# Side-chain requirements of an antibody Fv against a Nitrospinaceae signal transduction protein

The site on this signal transduction protein from Nitrospinaceae posed a mixed chemical problem. Aliphatic and aromatic side chains lay among lysines and acidic residues, across helices, strands and loops, so a binder had to cover nonpolar surface while accommodating charges of both signs.

Target sequence: MESIESQMTTPVINIYSEATAKEAAQLMKEKRIGSLLIKGYEGYVGIVSEKDLLYKVVGEDLPPNTVRLSSIMTESILSIEKTASSSKASILMLKYKINHLAITENDDIVGILSIKDLVHTKEKQSS

Starting Fv: VH: EVKLDETGGGLVQPGRPMKLSCVASGFIFKNYNMNWVRQSPEKGLEWVAQIRARSEGYETYYSDSVKGRFTISRDDSKSSVYLQMNNLRAEDMGIYYCTSYKRVNEYWGQGTLVTVSA VL: DVVMTQTPLSLPVSLGDQASISCRSSQSYEEAQINTNLHWYLQKPGQSPKLLIYKVSNRYSGVPDRFSGSGSGTDFTLKISRVEAEDLGVYFCSQTVMFETTFGGGTKLEIK

Computed backbone of the complex, before any changes:
Amino acid sequence: MESIESQMTTPVINIYSEATAKEAAQLMKEKRIGSLLIKGYEGYVGIVSEKDLLYKVVGEDLPPNTVRLSSIMTESILSIEKTASSSKASILMLKYKINHLAITENDDIVGILSIKDLVHTKEKQSS
Amino acid sequence: EVKLDETGGGLVQPGRPMKLSCVASGFIFKNYNMNWVRQSPEKGLEWVAQIRARSEGYETYYSDSVKGRFTISRDDSKSSVYLQMNNLRAEDMGIYYCTSYKRVNEYWGQGTLVTVSA
Amino acid sequence: DVVMTQTPLSLPVSLGDQASISCRSSQSYEEAQINTNLHWYLQKPGQSPKLLIYKVSNRYSGVPDRFSGSGSGTDFTLKISRVEAEDLGVYFCSQTVMFETTFGGGTKLEIK
Repeated sequence: MESIESQMTTPVINIYSEATAKEAAQLMKEKRIGSLLIKGYEGYVGIVSEKDLLYKVVGEDLPPNTVRLSSIMTESILSIEKTASSSKASILMLKYKINHLAITENDDIVGILSIKDLVHTKEKQSS
Repeated sequence: EVKLDETGGGLVQPGRPMKLSCVASGFIFKNYNMNWVRQSPEKGLEWVAQIRARSEGYETYYSDSVKGRFTISRDDSKSSVYLQMNNLRAEDMGIYYCTSYKRVNEYWGQGTLVTVSA
Repeated sequence: DVVMTQTPLSLPVSLGDQASISCRSSQSYEEAQINTNLHWYLQKPGQSPKLLIYKVSNRYSGVPDRFSGSGSGTDFTLKISRVEAEDLGVYFCSQTVMFETTFGGGTKLEIK
């Protein structure tokens, strides 16, 4: 089984909480990632995902350039140590119905793991 | 002024159902996640269930102790959240509070008492 | 699962004393870390809990500045600089992980 460290996205891509949903979507497109850590004045204050953009902006018919990330972000940042197993990461994602998980090393966020990364890896291994 | 007004509590025999209601006013109800929290002498404060705002897809979540027996629902046109409680047990006894949450805003009702007695 | 442990269970004080209440999170997930959505509540007799402090250290609207919260990691503290009669009651901490909120067992602040 591949380690979380080999499957995670690094370096960590982030954006400030004052940025707009449009800017977040553009950054996600440019970097080909499904979530962003949100920086506030004193470190990370949340996470925003494609699902947040879909449900809280597009699904509410709001102009993306008028919506601040602080108003749509998920304020709970759930993380797991990079030495943990990918199956424990999968269990955690299923429990909380999240598709992305922050990865830590000594309390520092060093990467992001997506559920797509875990599923894609397992499909390749079967060949 | 914000108000959350719980009703529907009372005496119920074990194994029987009960439905709680909470009517909200003083805020834009459809934008808030809604919870039920209960309080008993034995277990203290215990989160029971949540239903998310419309913008979060009305997703529902339950504590393990009530999953499969309780159903949370909402009607945004009536500014109301409900808790259908089936197959009630002695451990479900307590005061049930309706709470609302959006970002830093949090409101609590006064509670409705649920007594489960043979 | 997360367990919130409060100490002390009972805190007798004289009016005017400083009071300090501790809350510790177990972080029951072996590798999981929980951010600091930690809150403090006061429940007076016959009332529902009232929010005092949100996200560790932020006073909720209308809460006197004699209340302060601090802490990080798994260890958090609520302090009351000078206890007044209106401060008596049961204090609860809570921690929210996504949709799930876990409450401490409570600390009763009472007169000696």

All structures were predicted, and all binding outcomes were computed from their interfaces rather than measured. Each mutant was made from the running best and compared with it. Numbering is sequential along each chain; binder residues carry the prefix VH or VL, and unprefixed residues belong to the target.

## The CDR-L1 and CDR-L3 loops

The substitution VL E30D, in CDR-L1, left the modelled interaction essentially unchanged. The glutamate had no consistent partner, whereas the aspartate formed a salt bridge with K88. Elsewhere, VL I34 settled against I77 and I109, and VL N37 lost its hydrogen bond to S76. These changes brought no net advantage, and the starting design was retained.

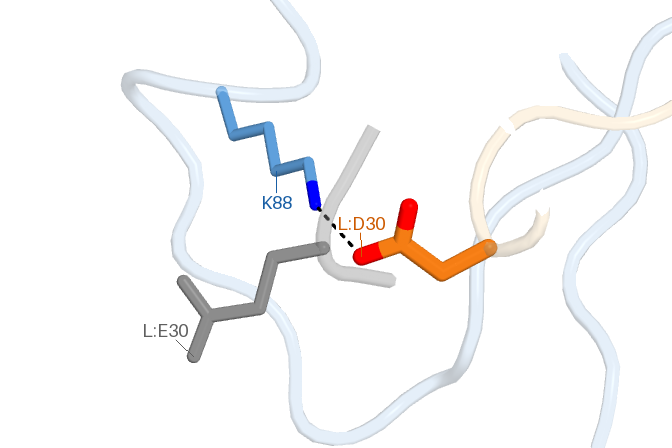
VL E30D near target K88, with the old binder laid onto the new pose; in close-ups the old side chain is gray, the new one orange and target residues blue. Here and below, any dashes link polar atoms that lie close in one sampled model; only those that persist from model to model count as bonds in the text.

In CDR-L3, VL V97Y weakened the modelled interaction and was discarded. The valine had rested against Y96, but the tyrosine could not be placed reliably. A large ring may have been hard to accommodate, although so uncertain a position could not establish the cause.

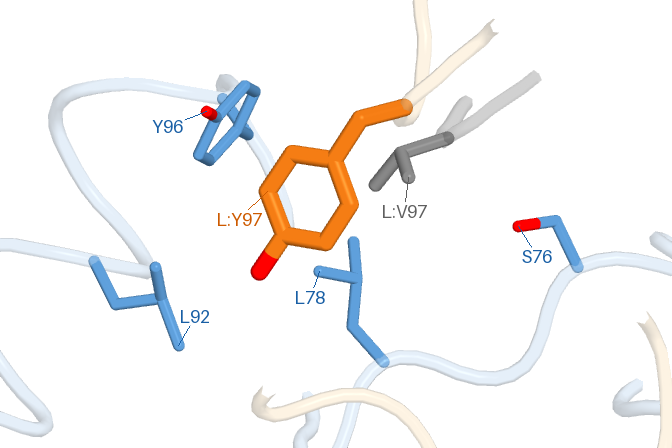
VL V97Y with target S76, L78, L92 and Y96.

With VL A32K, in CDR-L1, the modelled interaction became stronger. Alanine had only grazed S79; lysine hydrogen-bonded to it, backbone to backbone, and reached D107 to form a salt bridge. Nearby, VL Y29 gained contact with E81, and VL E31 with K88 and L92, although the bond from VL N37 to S76 was lost. The long cationic side chain plausibly helped anchor the loop along the target strand. This mutant became the running best.

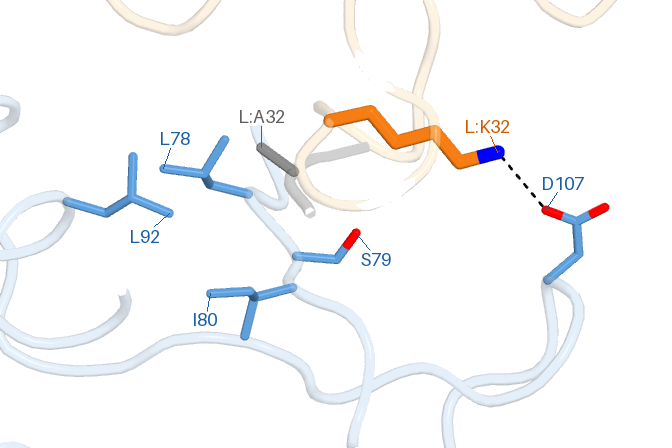
VL A32K with target L78, S79, I80, L92 and D107.

## The CDR-H3 contact

A weaker modelled interaction followed VH R103I, which was not kept. Arginine had donated a hydrogen bond to the S70 backbone and paired with E75. Isoleucine, short and nonpolar, could do neither and merely brushed E75. Salt bridges from VL E31 to K88 and from VL E100 to K95 also disappeared, so the cost may have extended beyond this loop.

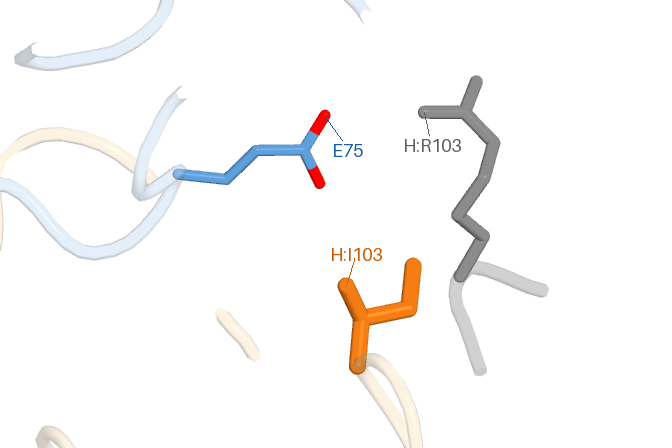
VH R103I near target E75, with the old binder laid onto the new pose.

## Light-chain contacts around the K88–Y96 helix

VL K32Y made the modelled interaction weaker. The tyrosine lay against L92, but the hydrogen bonds to S79 and the salt bridge with D107 were gone, as was the packing of VL Y29 with E81 and VL E31 with K88. A new nonpolar contact apparently could not replace the polar anchoring, and lysine stayed.

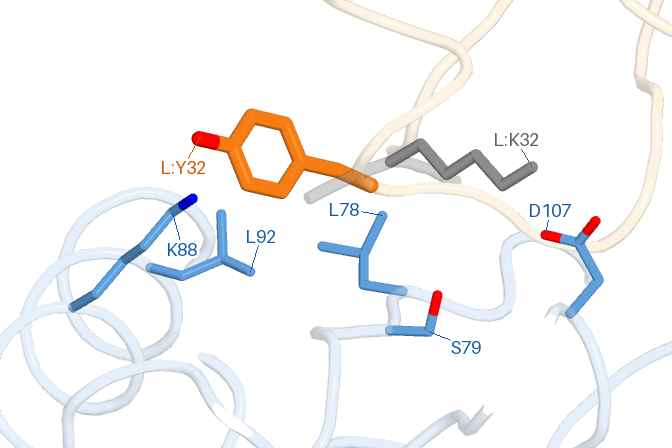
VL K32Y with target L78, S79, K88, L92 and D107.

The modelled interaction held about level after VL E100M, in CDR-L3. A salt bridge with K95 was exchanged for contact between methionine and Y96. VH E59 gained contact with K97 and VL N35 a hydrogen bond to the V45 backbone, while VL E31 parted from K88 and VL F99 from Y96. Gains and losses seemed to balance, and the running best was unchanged.

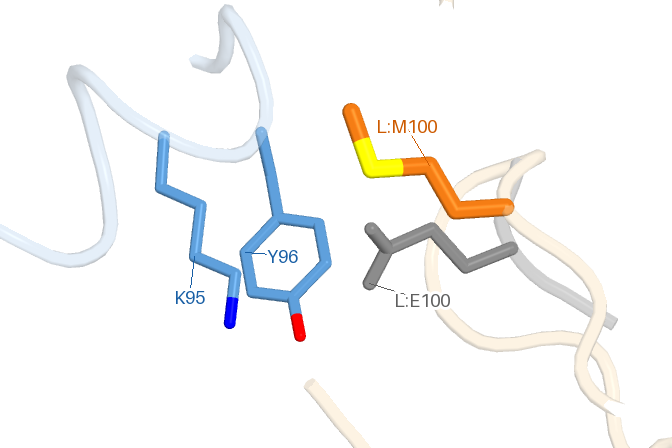
VL E100M with target K95 and Y96.

VL E31I, in CDR-L1, strengthened the modelled interaction. Glutamate had lain against K88 and L92 and formed a salt bridge with the lysine. Isoleucine gave up that charge pair, kept both packing contacts and added I80. The position therefore appeared to face a largely hydrophobic patch, formed by I80, L92 and probably the aliphatic stem of K88. The substitution joined VL A32K in the running best.

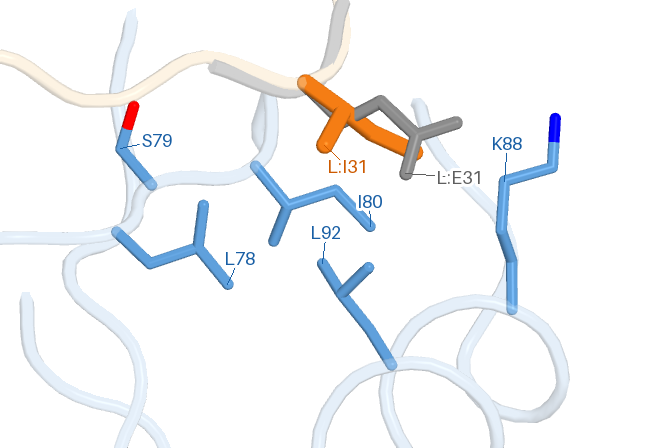
VL E31I with target L78, S79, I80, K88 and L92.

Repeated on this new background, VL E30D gave a weaker modelled interaction and was dropped. The glutamate now shared a backbone hydrogen bond with E81, touched A84 and paired with K88. Aspartate preserved both polar interactions but lay against E81 instead of A84, and contacts of VL Y29 with E81 and VL M98 with I98 were lost. The extra methylene, dispensable earlier, seemed to matter once this residue had engaged the target.

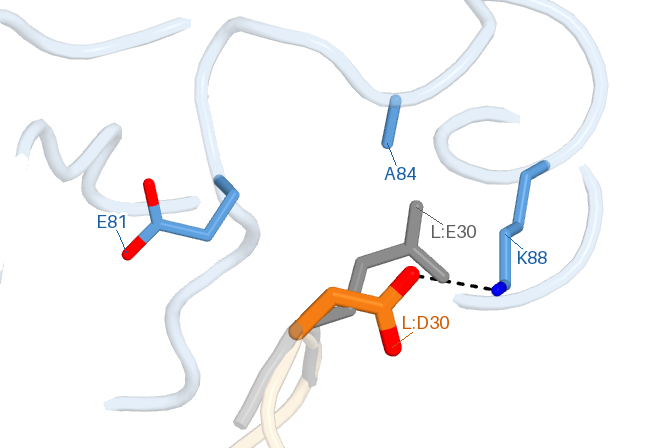
VL E30D with target E81, A84 and K88.

## The surface around L78 and Y96

VL V97I made little difference to the modelled interaction and was not adopted. In this background, valine and isoleucine alike made only marginal contact with L78 and Y96. The added carbon found no new partner, and the loss of a backbone hydrogen bond from VH T60 to K97 carried no evident penalty.

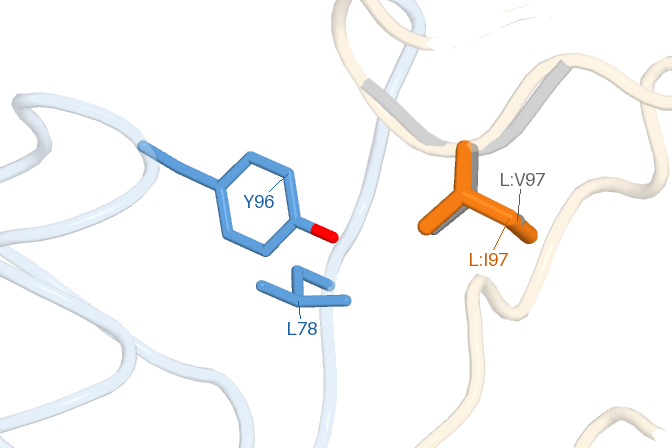
VL V97I with target L78 and Y96.

The modelled interaction weakened with VL Q33P, in CDR-L1. Glutamine had rested against S76, whereas proline scarcely reached I77 and L78. VL N35 gained a hydrogen bond to the V45 backbone, but VL E100 lost its polar links to K95 and Y96. Proline restricts the main chain, which may have been unfavorable in a loop engaged in backbone pairing. Glutamine was retained.

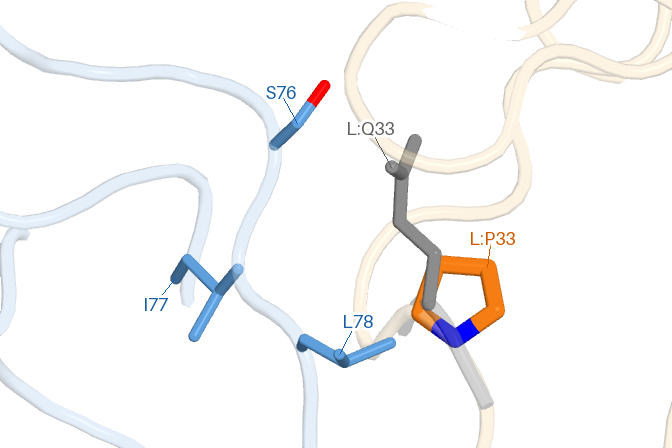
VL Q33P with target S76, I77 and L78.

VL E100L reduced the strength of the modelled interaction and was rejected. By this stage the glutamate paired with K95 and both hydrogen-bonded to and lay against Y96; leucine held no stable contact. VL V97 moved against Y96, but CDR-L1 lost packing with E81, A84 and K88. Flexible methionine had earlier found a compensating contact that branched leucine perhaps could not, although the backgrounds differed.

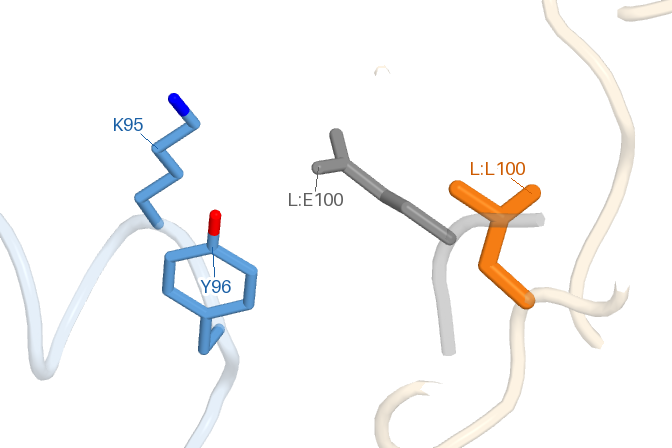
VL E100L with target K95 and Y96.

## Aromatic positions of the light chain

Removing a hydroxyl from CDR-L1 through VL Y29F weakened the modelled interaction, so tyrosine was kept. Both rings lay against E81, and the only other change was a new hydrogen bond from VL N35 to the V45 backbone. The contacts did not explain this result.

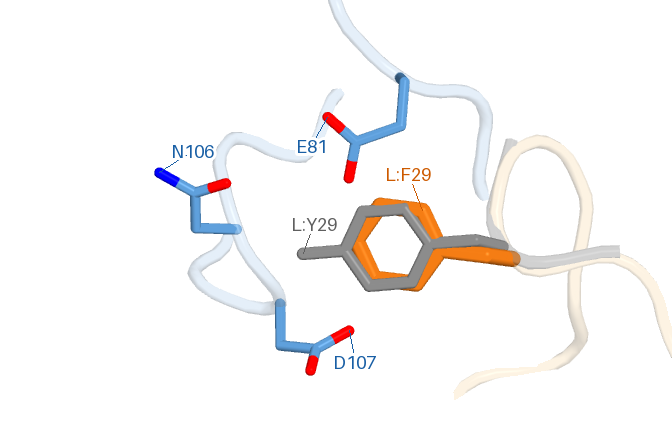
VL Y29F with target E81, N106 and D107.

For VL F99L, in CDR-L3, the modelled interaction was weaker, and the running best stood. Phenylalanine had leaned against Y96, while leucine found no lasting partner. The bond from VH T60 to K97 disappeared, along with the polar links from VL E100 to K95 and Y96. The ring may have both covered Y96 and helped position its neighbors.

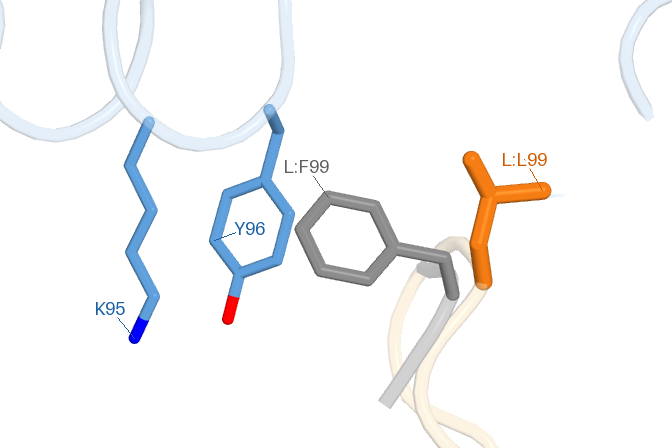
VL F99L with target K95 and Y96.

VL Y29M produced a weaker modelled interaction and was set aside. Methionine only skimmed E81, where the tyrosine had made fuller contact. Together with the phenylalanine mutant, this suggested that the whole phenolic side chain was preferred, though the role of its hydroxyl remained unresolved.

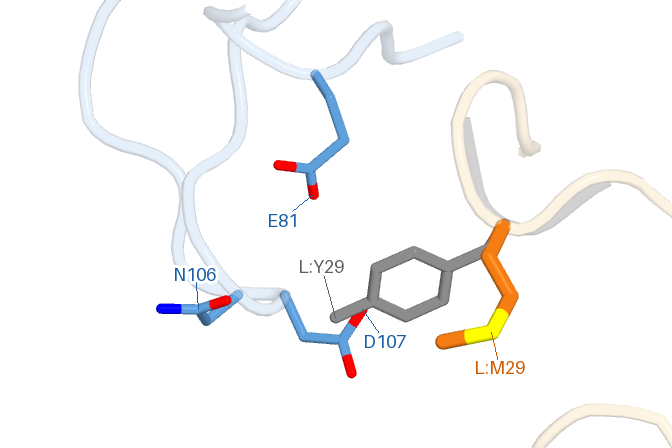
VL Y29M with target E81, N106 and D107.

## Charge pairs with D107 and E60

The modelled interaction became far weaker with VL K32V, which was discarded. Valine preserved the backbone hydrogen bonding to S79 but could not pair with D107. Contacts from VL Y29 to E81 and VL M98 to I98 were lost, as was the hydrogen bond from VL E100 to Y96. New contacts from VL I31 to L78 and VL N35 to V45 did not compensate. Backbone pairing alone thus seemed insufficient, and alanine, tyrosine and valine all lacked the charge that lysine offered D107.

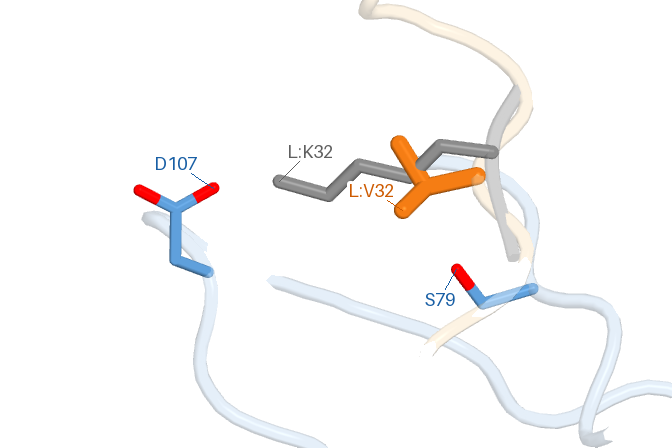
VL K32V with target S79 and D107.

In CDR-H2, VH R54F left the modelled interaction much as it was. The arginine's salt bridge with E60 gave way to ring contact with the same residue, and VL N35 gained a hydrogen bond to the V45 backbone. This charge pair appeared replaceable, but the substitution offered no advantage and was not carried forward.

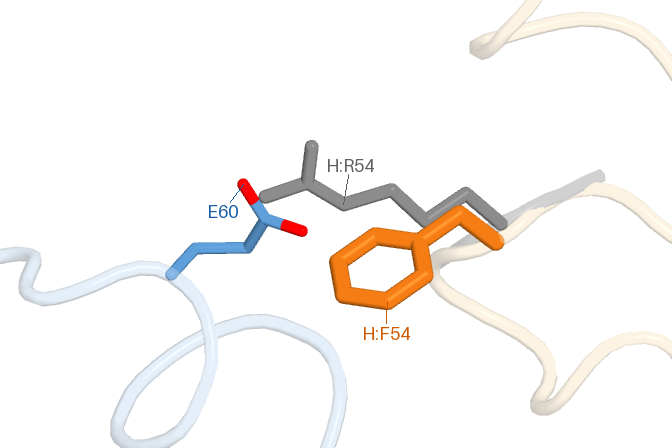
VH R54F with target E60.

## The assembled interface

The best design overall combined VL E31I and VL A32K. Its modelled interaction was far stronger than that of the starting Fv, and its interface was predicted with moderate confidence.

Final Fv: VH: EVKLDETGGGLVQPGRPMKLSCVASGFIFKNYNMNWVRQSPEKGLEWVAQIRARSEGYETYYSDSVKGRFTISRDDSKSSVYLQMNNLRAEDMGIYYCTSYKRVNEYWGQGTLVTVSA VL: DVVMTQTPLSLPVSLGDQASISCRSSQSYEIKQINTNLHWYLQKPGQSPKLLIYKVSNRYSGVPDRFSGSGSGTDFTLKISRVEAEDLGVYFCSQTVMFETTFGGGTKLEIK

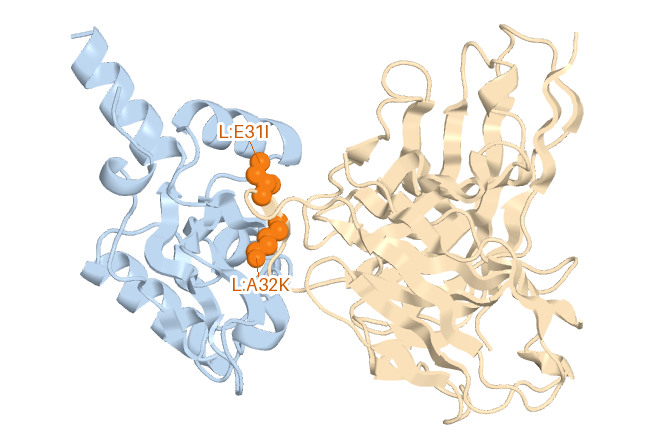
The final complex, with the target pale blue, the binder pale orange and the changed side chains, VL I31 and VL K32, as orange spheres.

The predictions favored a CDR-L1 whose backbone paired with I77, S79 and E81, presenting an aliphatic side chain at VL 31 to I80, K88 and L92, and a lysine at VL 32 to D107. Around these, they preferred tyrosine at VL 29 and, once the loop was engaged, glutamate over aspartate at VL 30. Further support came from an aromatic ring at VL 99 against Y96, glutamate at VL 100 beside K95 and Y96, and arginine at VH 103 reaching S70 and E75.

Isoleucine at VL 97, phenylalanine at VH 54 and, on an earlier background, methionine at VL 100 were tolerated without gain. The predictions disfavored proline at VL 33, tyrosine at VL 97, leucine at VL 99 or VL 100, isoleucine at VH 103, and every uncharged residue examined at VL 32, where valine was especially costly.